# Reading a nanobody interface, swap by swap

The target is the molybdopterin synthase sulfur carrier subunit from the Terrabacteria group: MTNVKVIFFGQLRTFTGTRERTISLEDSADLSHLISRLNEEYDNFEAQINSIKGLRILVNGREYELTGGLNTPLYEGDTVVFLPPVFGG

The binder starts as this nanobody: QVQLQESGGGLVQPGGSLRLSCAASGSISLIILEGWYRQDPGKGRELVALILSSGFPDYAGSVKGRFTISRDNAKNTVYLEMSSLKPEDTAVYYCNALAILKDGDLPDFWGQGTQVTVSS

Backbone model:
């Protein structure tokens, strides 16, 4: 089992009702597996994140496009942040 | 364990400039992102600007084009350069950091706040 900490910002914090969660994944899981697991826990989670224009996903502080996209491998103790954009005043 | 210290606030006339600093000290494993929030009396804290560990910044619409956030990784210090200041920018400004500790804790690290007053 691989334990990953997930941090929610903005509207995702409201949607999930929490700042953070620890999620247990199978070994060798990637970011897509984490999103699927979150979608099981929070109804329509995947649709929610897909609807947020400009959403950033950070894996240990790096944007996921730079770490392998949805295939970014996840390891024990990793932190994944779902960060909607700040703008909109 | 981790301390954030803001400085650089003060009284300035409309159109003026200030630079806020946020120095981090203590045992820091990894900072994921840092932000500046501001708060009017009796209201909640509003996110003003954030900066990712990569250096990528993002801004609230009300300050975009006037404020610049930056980080000096060697000093563990984040700056908010504020220009073209308006009376509505008057607030207590707080630095916040999202940091990963080795044990997985993600405490909210907040500074004590620094007052910015824009008044004619």
């Amino acid at each position: 089992m691989t334990n990953v900490k997930v941090i929610f910002f903005g509207q995702l914090r409201t949607f999930t009702g929490t700042r953070e969660r620890t999620i247990s994944l199978e070994d060798s899981a990637d970011l897509s597996h984490l999103i699927s697991r979150l979608n099981e826990e929070y109804d329509n989670f995947e649709a929610q994140i897909n609807s947020i224009k400009g959403l950033r996903i950070l894996v240990n502080g790096r944007e996921y496009e730079l770490t392998g996209g949805l295939n970014t491998p996840l390891y024990e103790g990793d932190t994944v942040v779902f960060l909607p954009p700040v703008f909109g005043g | 364990q981790v301390q954030l210290q803001e400085s650089g606030g003060g009284l300035v006339q409309p159109g003026g400039s200030l630079r806020l600093s946020c120095a981090a000290s203590g045992s820091i494993s990894l900072i994921i992102l840092e932000g500046w929030y501001r708060q009017d009396p009796g209201k909640g804290r509003e996110l003003v600007a954030l900066i990712l560990s990569s250096g990528f910044p993002d801004y609230a619409g009300s300050v975009k084009g006037r404020f610049t956030i930056s980080r000096d990784n060697a000093k563990n210090t984040v700056y908010l350069e504020m220009s073209s200041l308006k009376p509505e920018d008057t607030a207590v400004y707080y630095c916040n950091a999202l940091a990963i500790l080795k044990d997985g804790d993600l405490p909210d690290f907040w500074g004590q706040g620094t007052q910015v007053t824009v008044s004619s």

The target site spans strand residues K5, I7, F9, E20, R56, L58, T79, V81 and L83, loop residues R19, N60, G61, E63, G77, V86 and F87, and helical R13. Numbering is sequential along each chain, without an antibody scheme.

Each variant is made from and compared with the parent, the best design so far. All structures and changes in binding are computed, not measured.

## 1. L98N/P107A

Does L98N/P107A leave binding intact?

Prediction: Yes, and it improves it. The starting nanobody cannot be placed reliably on the target, but this variant can. In CDR3, N98 rests against target F9, while A107 makes no lasting contact. The shorter asparagine may fit better, or removing proline may free the loop. This becomes the parent.

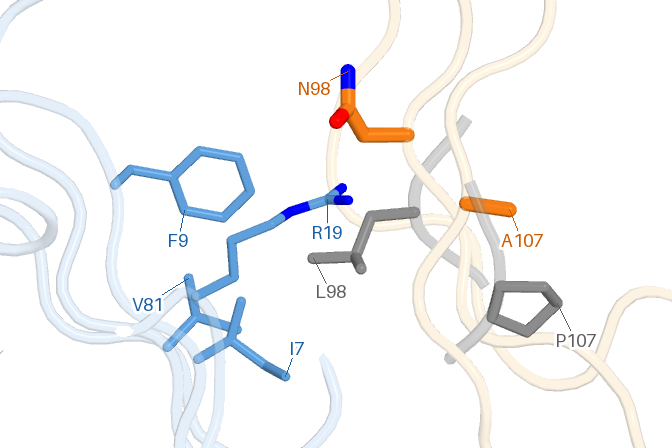
L98N/P107A, with old side chains gray, new ones orange, and target I7, F9, R19 and V81 blue. Each close-up shows one of several predicted models, with close polar atoms joined by dashes; a bond that most other predictions lack is treated as absent in the text.

## 2. I32A/L106F

How would I32A/L106F change the binder's engagement with the target?

Prediction: It weakens engagement greatly, leaving no dependable binding geometry. In the parent, CDR1's I32 covers target I7, F9 and V81, and CDR3's L106 meets target I7 and R19. Alanine probably cannot fill that hydrophobic patch, though neither swap is tested alone.

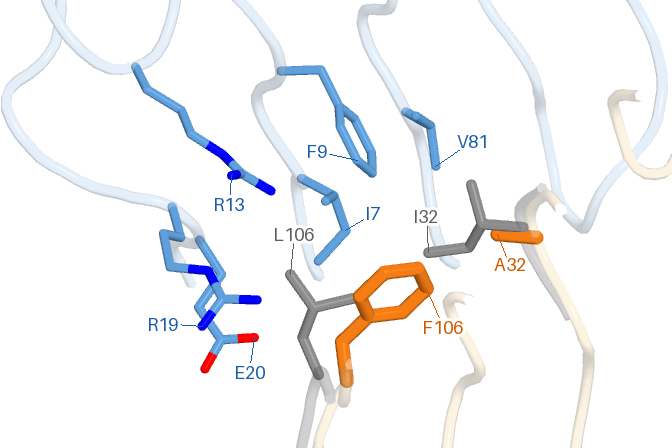
I32A/L106F overlaid on the parent's pose, with target I7, F9, R19 and V81.

## 3. L30Q/A107K

Would you expect L30Q/A107K to loosen the binder's hold?

Prediction: Yes, drastically, and its placement becomes uncertain. The parent's L30, in CDR1, lies against target N60 and T79, while A107 has no regular partner. Glutamine may pack poorly there, or lysine may bring unwelcome charge.

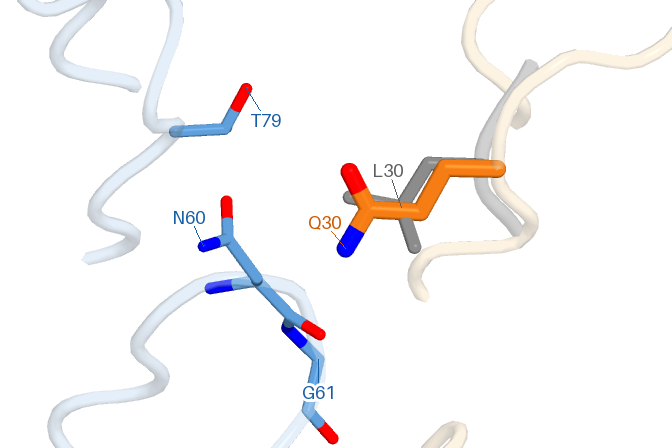
L30Q overlaid on the parent's pose, with target N60, G61 and T79.

## 4. L30G/L33A

Does L30G/L33A reduce the binder's affinity?

Prediction: Yes, sharply, and no convincing complex forms. Both CDR1 leucines are cut back, L30 from target N60 and T79, and L33 from target F9 and L83. Lost nonpolar packing is the likely cost.

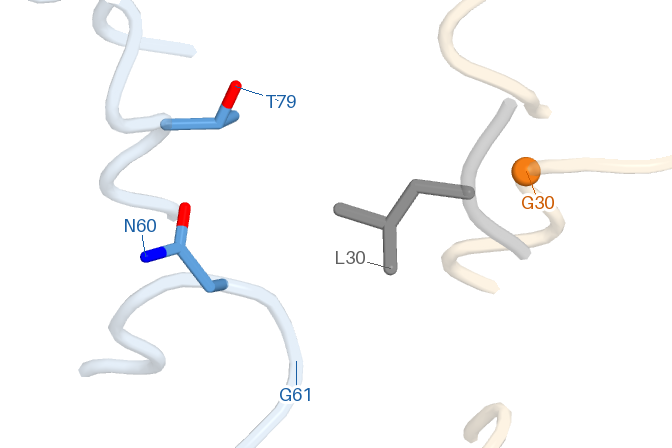
L30G with target N60, G61 and T79.

## 5. S29R/L52I

Does S29R/L52I damage binding?

Prediction: It doesn't; binding improves. In CDR1, R29 grazes target G77, where serine has no stable contact. In CDR2, I52 keeps leucine's contact with target L83. Binder L30 shifts from target T79 to G61, and binder L106 gains target E20, suggesting a subtle reseating. Both swaps carry forward.

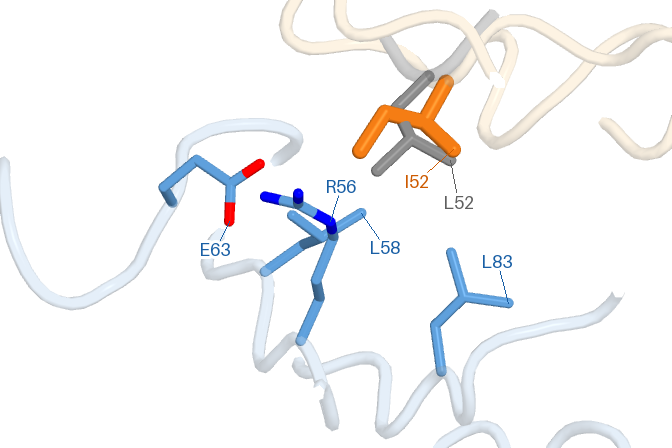
L52I with target R56, L58, E63 and L83.

## 6. S53L/Y59Q

Does S53L/Y59Q leave binding intact?

Prediction: No, it impairs binding severely, and the binder has no clear docking position. In the parent's CDR2, S53 nestles against target G61 and hydrogen-bonds to its backbone, while Y59 only brushes target F87. Leucine is bulkier and lacks a hydroxyl, making S53L the likelier cause.

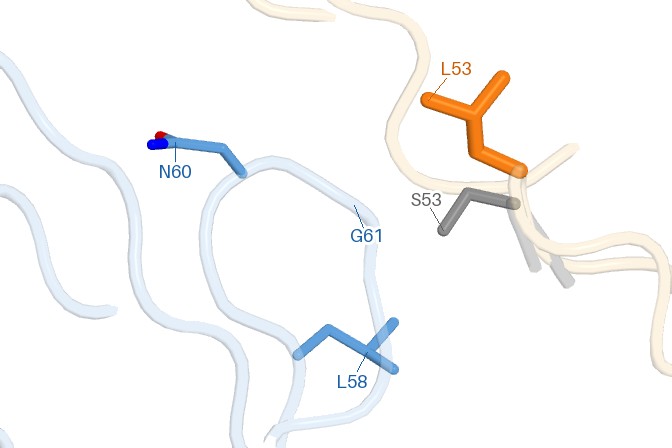
S53L with target L58, N60 and G61.

## 7. F56W/I100M

How would F56W/I100M change engagement?

Prediction: It weakens engagement greatly. CDR2's W56 leans on target R56 just as phenylalanine does, while CDR3's M100 trades target I7 for K5 and T79. Leaving a hydrophobic partner may hurt, as may the larger ring.

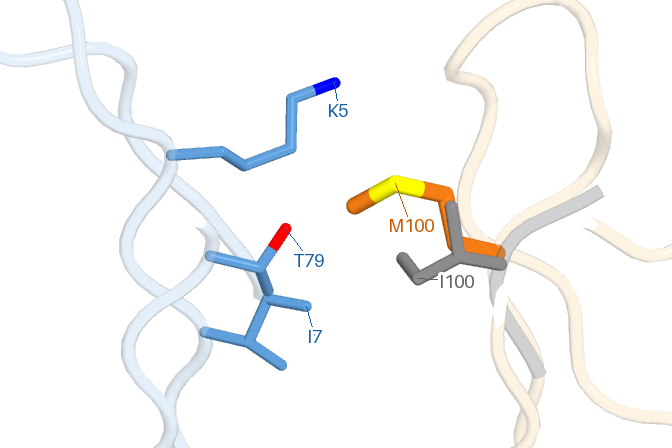
I100M with target K5, I7 and T79.

## 8. I52D/D58V

Would you expect I52D/D58V to loosen the hold?

Prediction: Yes, severely, with no trustworthy arrangement left. In the parent's CDR2, I52 presses on target L83 and D58 on target F87. Burying aspartate's charge against leucine is probably costly, and the valine may contribute too.

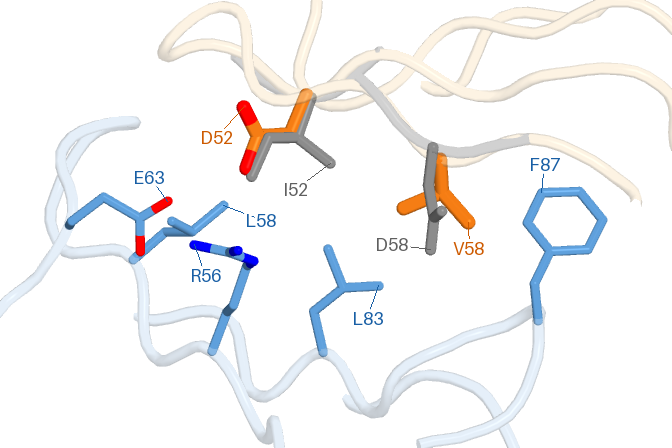
I52D/D58V overlaid on the parent's pose, with target L58, L83 and F87.

## 9. R29L/D58G

Does R29L/D58G reduce affinity?

Prediction: Yes, it reduces it. L29 loses arginine's faint contact with target G77, and G58 merely skims target F87. Binder L106 also stops packing against target E20. Position 58 may need a side chain to meet the target's ring.

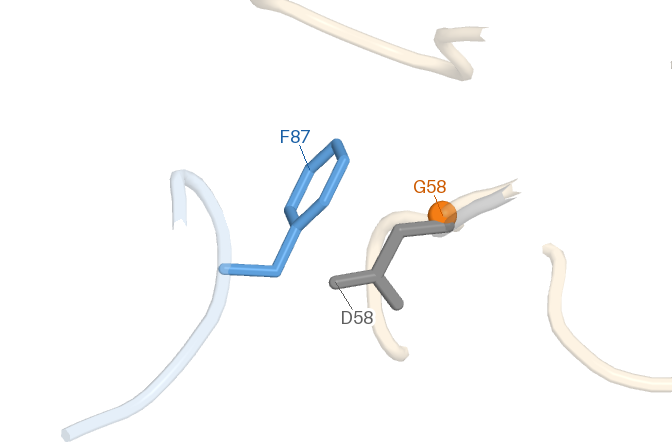
D58G with target F87.

## 10. P57A/D105P

Does P57A/D105P damage binding?

Prediction: It doesn't; binding improves. CDR2 position 57 has no steady partner either way, and CDR3's P105 gains only glancing contact with target K5 and E20. Elsewhere, binder R29 hydrogen-bonds to target T79, binder L30 regains that threonine, and binder I52 reaches target L58. Altered loop shape may explain the gain. This is the new parent.

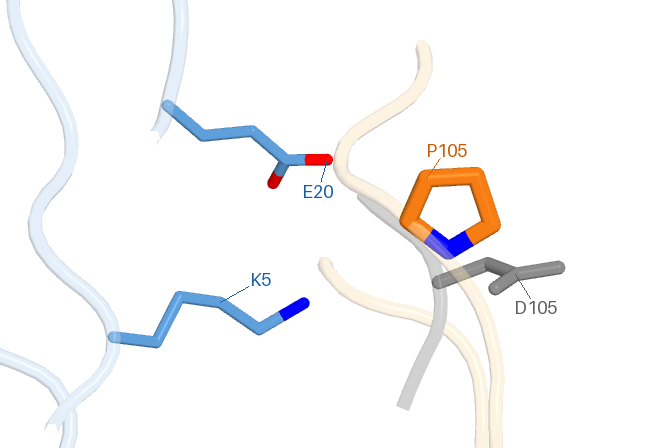
D105P with target K5 and E20.

## 11. P105D/L106F

Does P105D/L106F leave binding intact?

Prediction: Yes, and it improves it. The restored D105 has no persistent contact. Where L106 meets target I7 and forms a backbone hydrogen bond to target E20, F106 spreads across target I7, R19 and E20. That broader surface may outweigh the losses: binder R29 and L30 release target T79, and binder S54 loses a backbone hydrogen bond to target G61. Both swaps are kept.

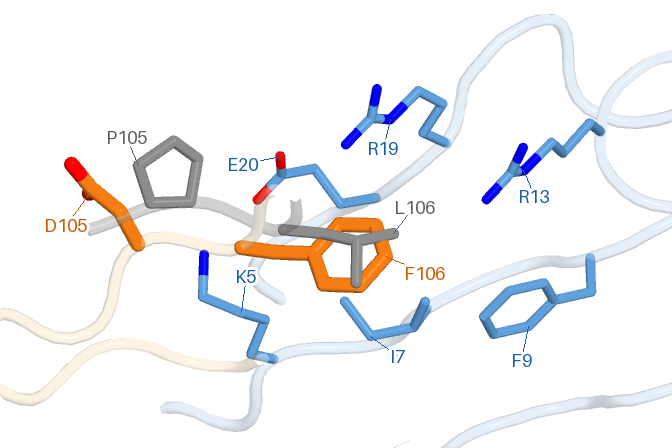
P105D/L106F with target K5, I7, R19 and E20.

## 12. Y59D/F106W

How would Y59D/F106W change engagement?

Prediction: It weakens engagement sharply. W106 adds target F9 to phenylalanine's partners, but binder L33 leaves target L83. D59, like tyrosine, hardly reaches target F87. The bigger ring may displace its neighbours, or the new charge may be unfavorable.

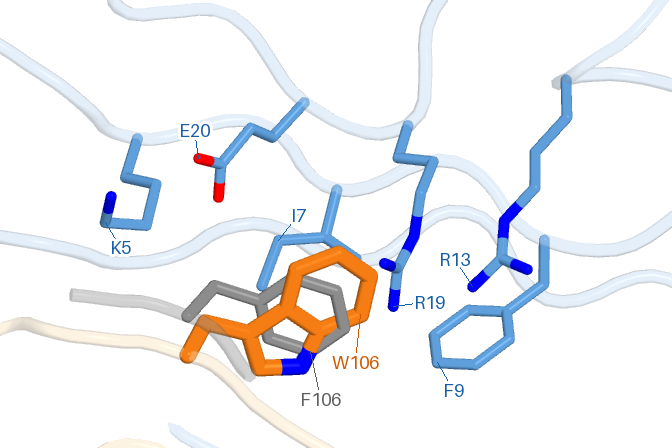
F106W with target I7, F9, R19 and E20.

## 13. S54M/F106L

Would you expect S54M/F106L to loosen the hold?

Prediction: Yes, greatly. CDR2's M54 loses serine's hydrogen bond and packing with target E63, while L106 keeps phenylalanine's partners. Despite some new contacts elsewhere, binder D108 loses its salt bridge to target R19, and binder L30 and I100 leave target G61 and T79, respectively. The missing polar links plausibly matter.

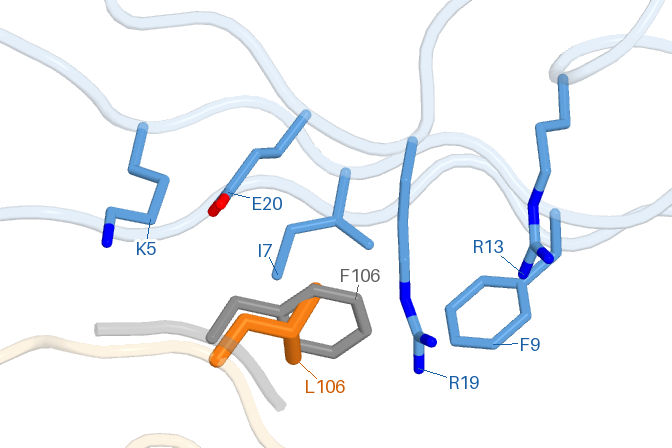
F106L with target I7, R19 and E20.

## 14. L30R/S53T

Does L30R/S53T reduce affinity?

Prediction: Yes, it reduces it. R30 retains target N60, and T53 retains the hydrogen bond to target G61, but neither sits snugly on that glycine any longer. Added packing by binder I32, L33 and I100 apparently fails to compensate.

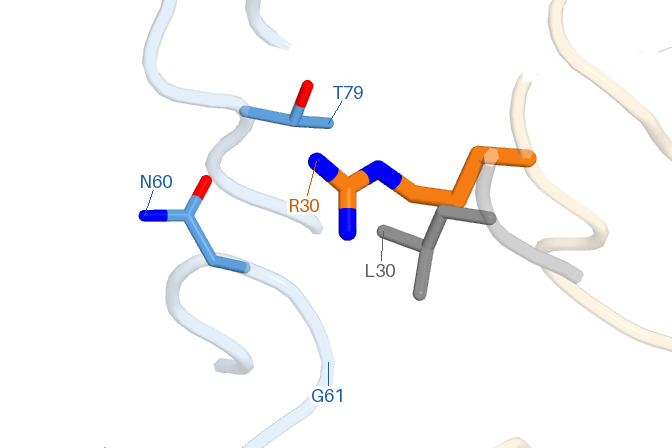
L30R with target N60, G61 and T79.

## 15. S54K/A107Q

Does S54K/A107Q damage binding?

Prediction: It does; binding suffers badly. K54 gives up serine's hydrogen bond to target E63 and, instead of pairing with that acid, grazes the target's positively charged R62. Q107, like alanine, just brushes target R19. Binder L30 and S53 lose their packing against target G61, suggesting that long side chains fit poorly at 54.

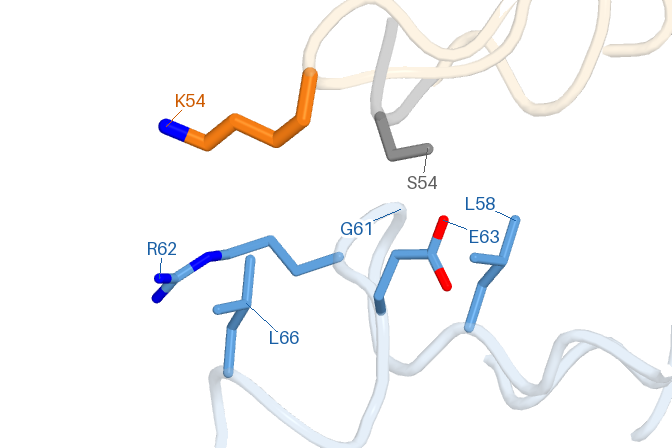
S54K with target G61, R62 and E63.

## 16. L33M/I52V

Does L33M/I52V leave binding intact?

Prediction: Yes, essentially untouched. M33 keeps target L83 and adds F9, V52 keeps target L58 and L83, and binder S54 recovers its backbone hydrogen bond to target G61. These conservative hydrophobic swaps seem tolerated, but the parent stays.

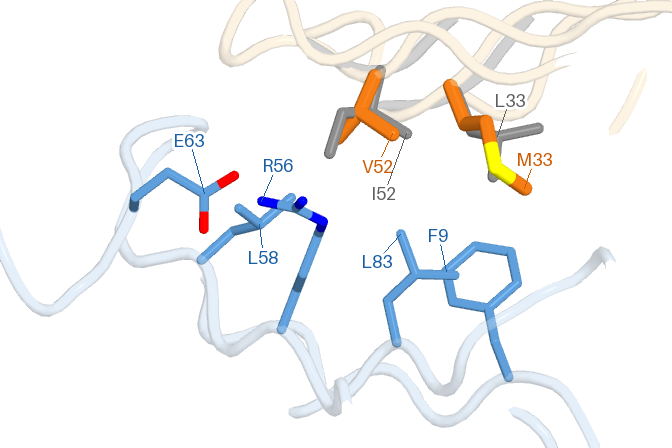
L33M/I52V with target F9, L58 and L83.

## What this target wants

The best design is variant 11, predicted to bind far better than the start. It carries S29R/L52I/P57A/L98N/L106F/P107A: QVQLQESGGGLVQPGGSLRLSCAASGSIRLIILEGWYRQDPGKGRELVALIISSGFADYAGSVKGRFTISRDNAKNTVYLEMSSLKPEDTAVYYCNANAILKDGDFADFWGQGTQVTVSS

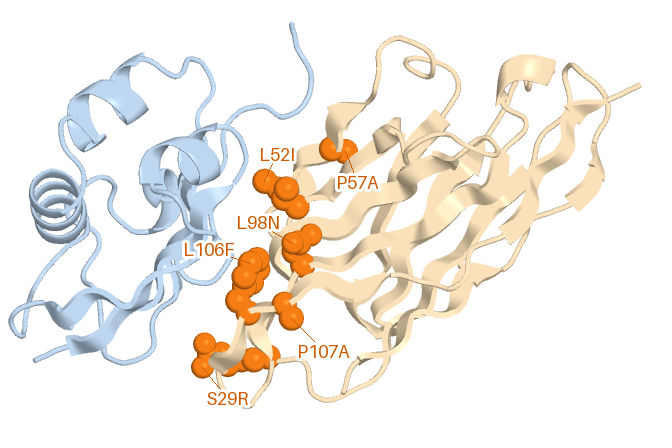
The final complex, with the target pale blue, the binder pale orange and side chains that differ from the start as orange spheres.

The predictions favor hydrophobic cover for the target's strands: binder I32 on target F9 and V81, binder L33 on target L83, and binder I52 on target L58 and L83. In CDR3, they favor asparagine at 98 against target F9, isoleucine at 100 against target T79, and phenylalanine at 106 across target I7, R19 and E20.

Along the target's loops, they favor leucine at binder position 30 against target N60 and G61, and small serines at 53 and 54, hydrogen-bonded to target G61 and E63. Binder D108 pairs with target R19, binder F56 rests on target R56, and binder L47, L50, D58 and A60 surround target F87.

Because the swaps come in pairs, lessons about single positions remain inferences. With that caution, the predictions argue against stripping CDR1's hydrophobic side chains, placing charge at 52, lengthening the serines at 53 and 54, or enlarging the phenylalanines at 56 and 106 to tryptophan.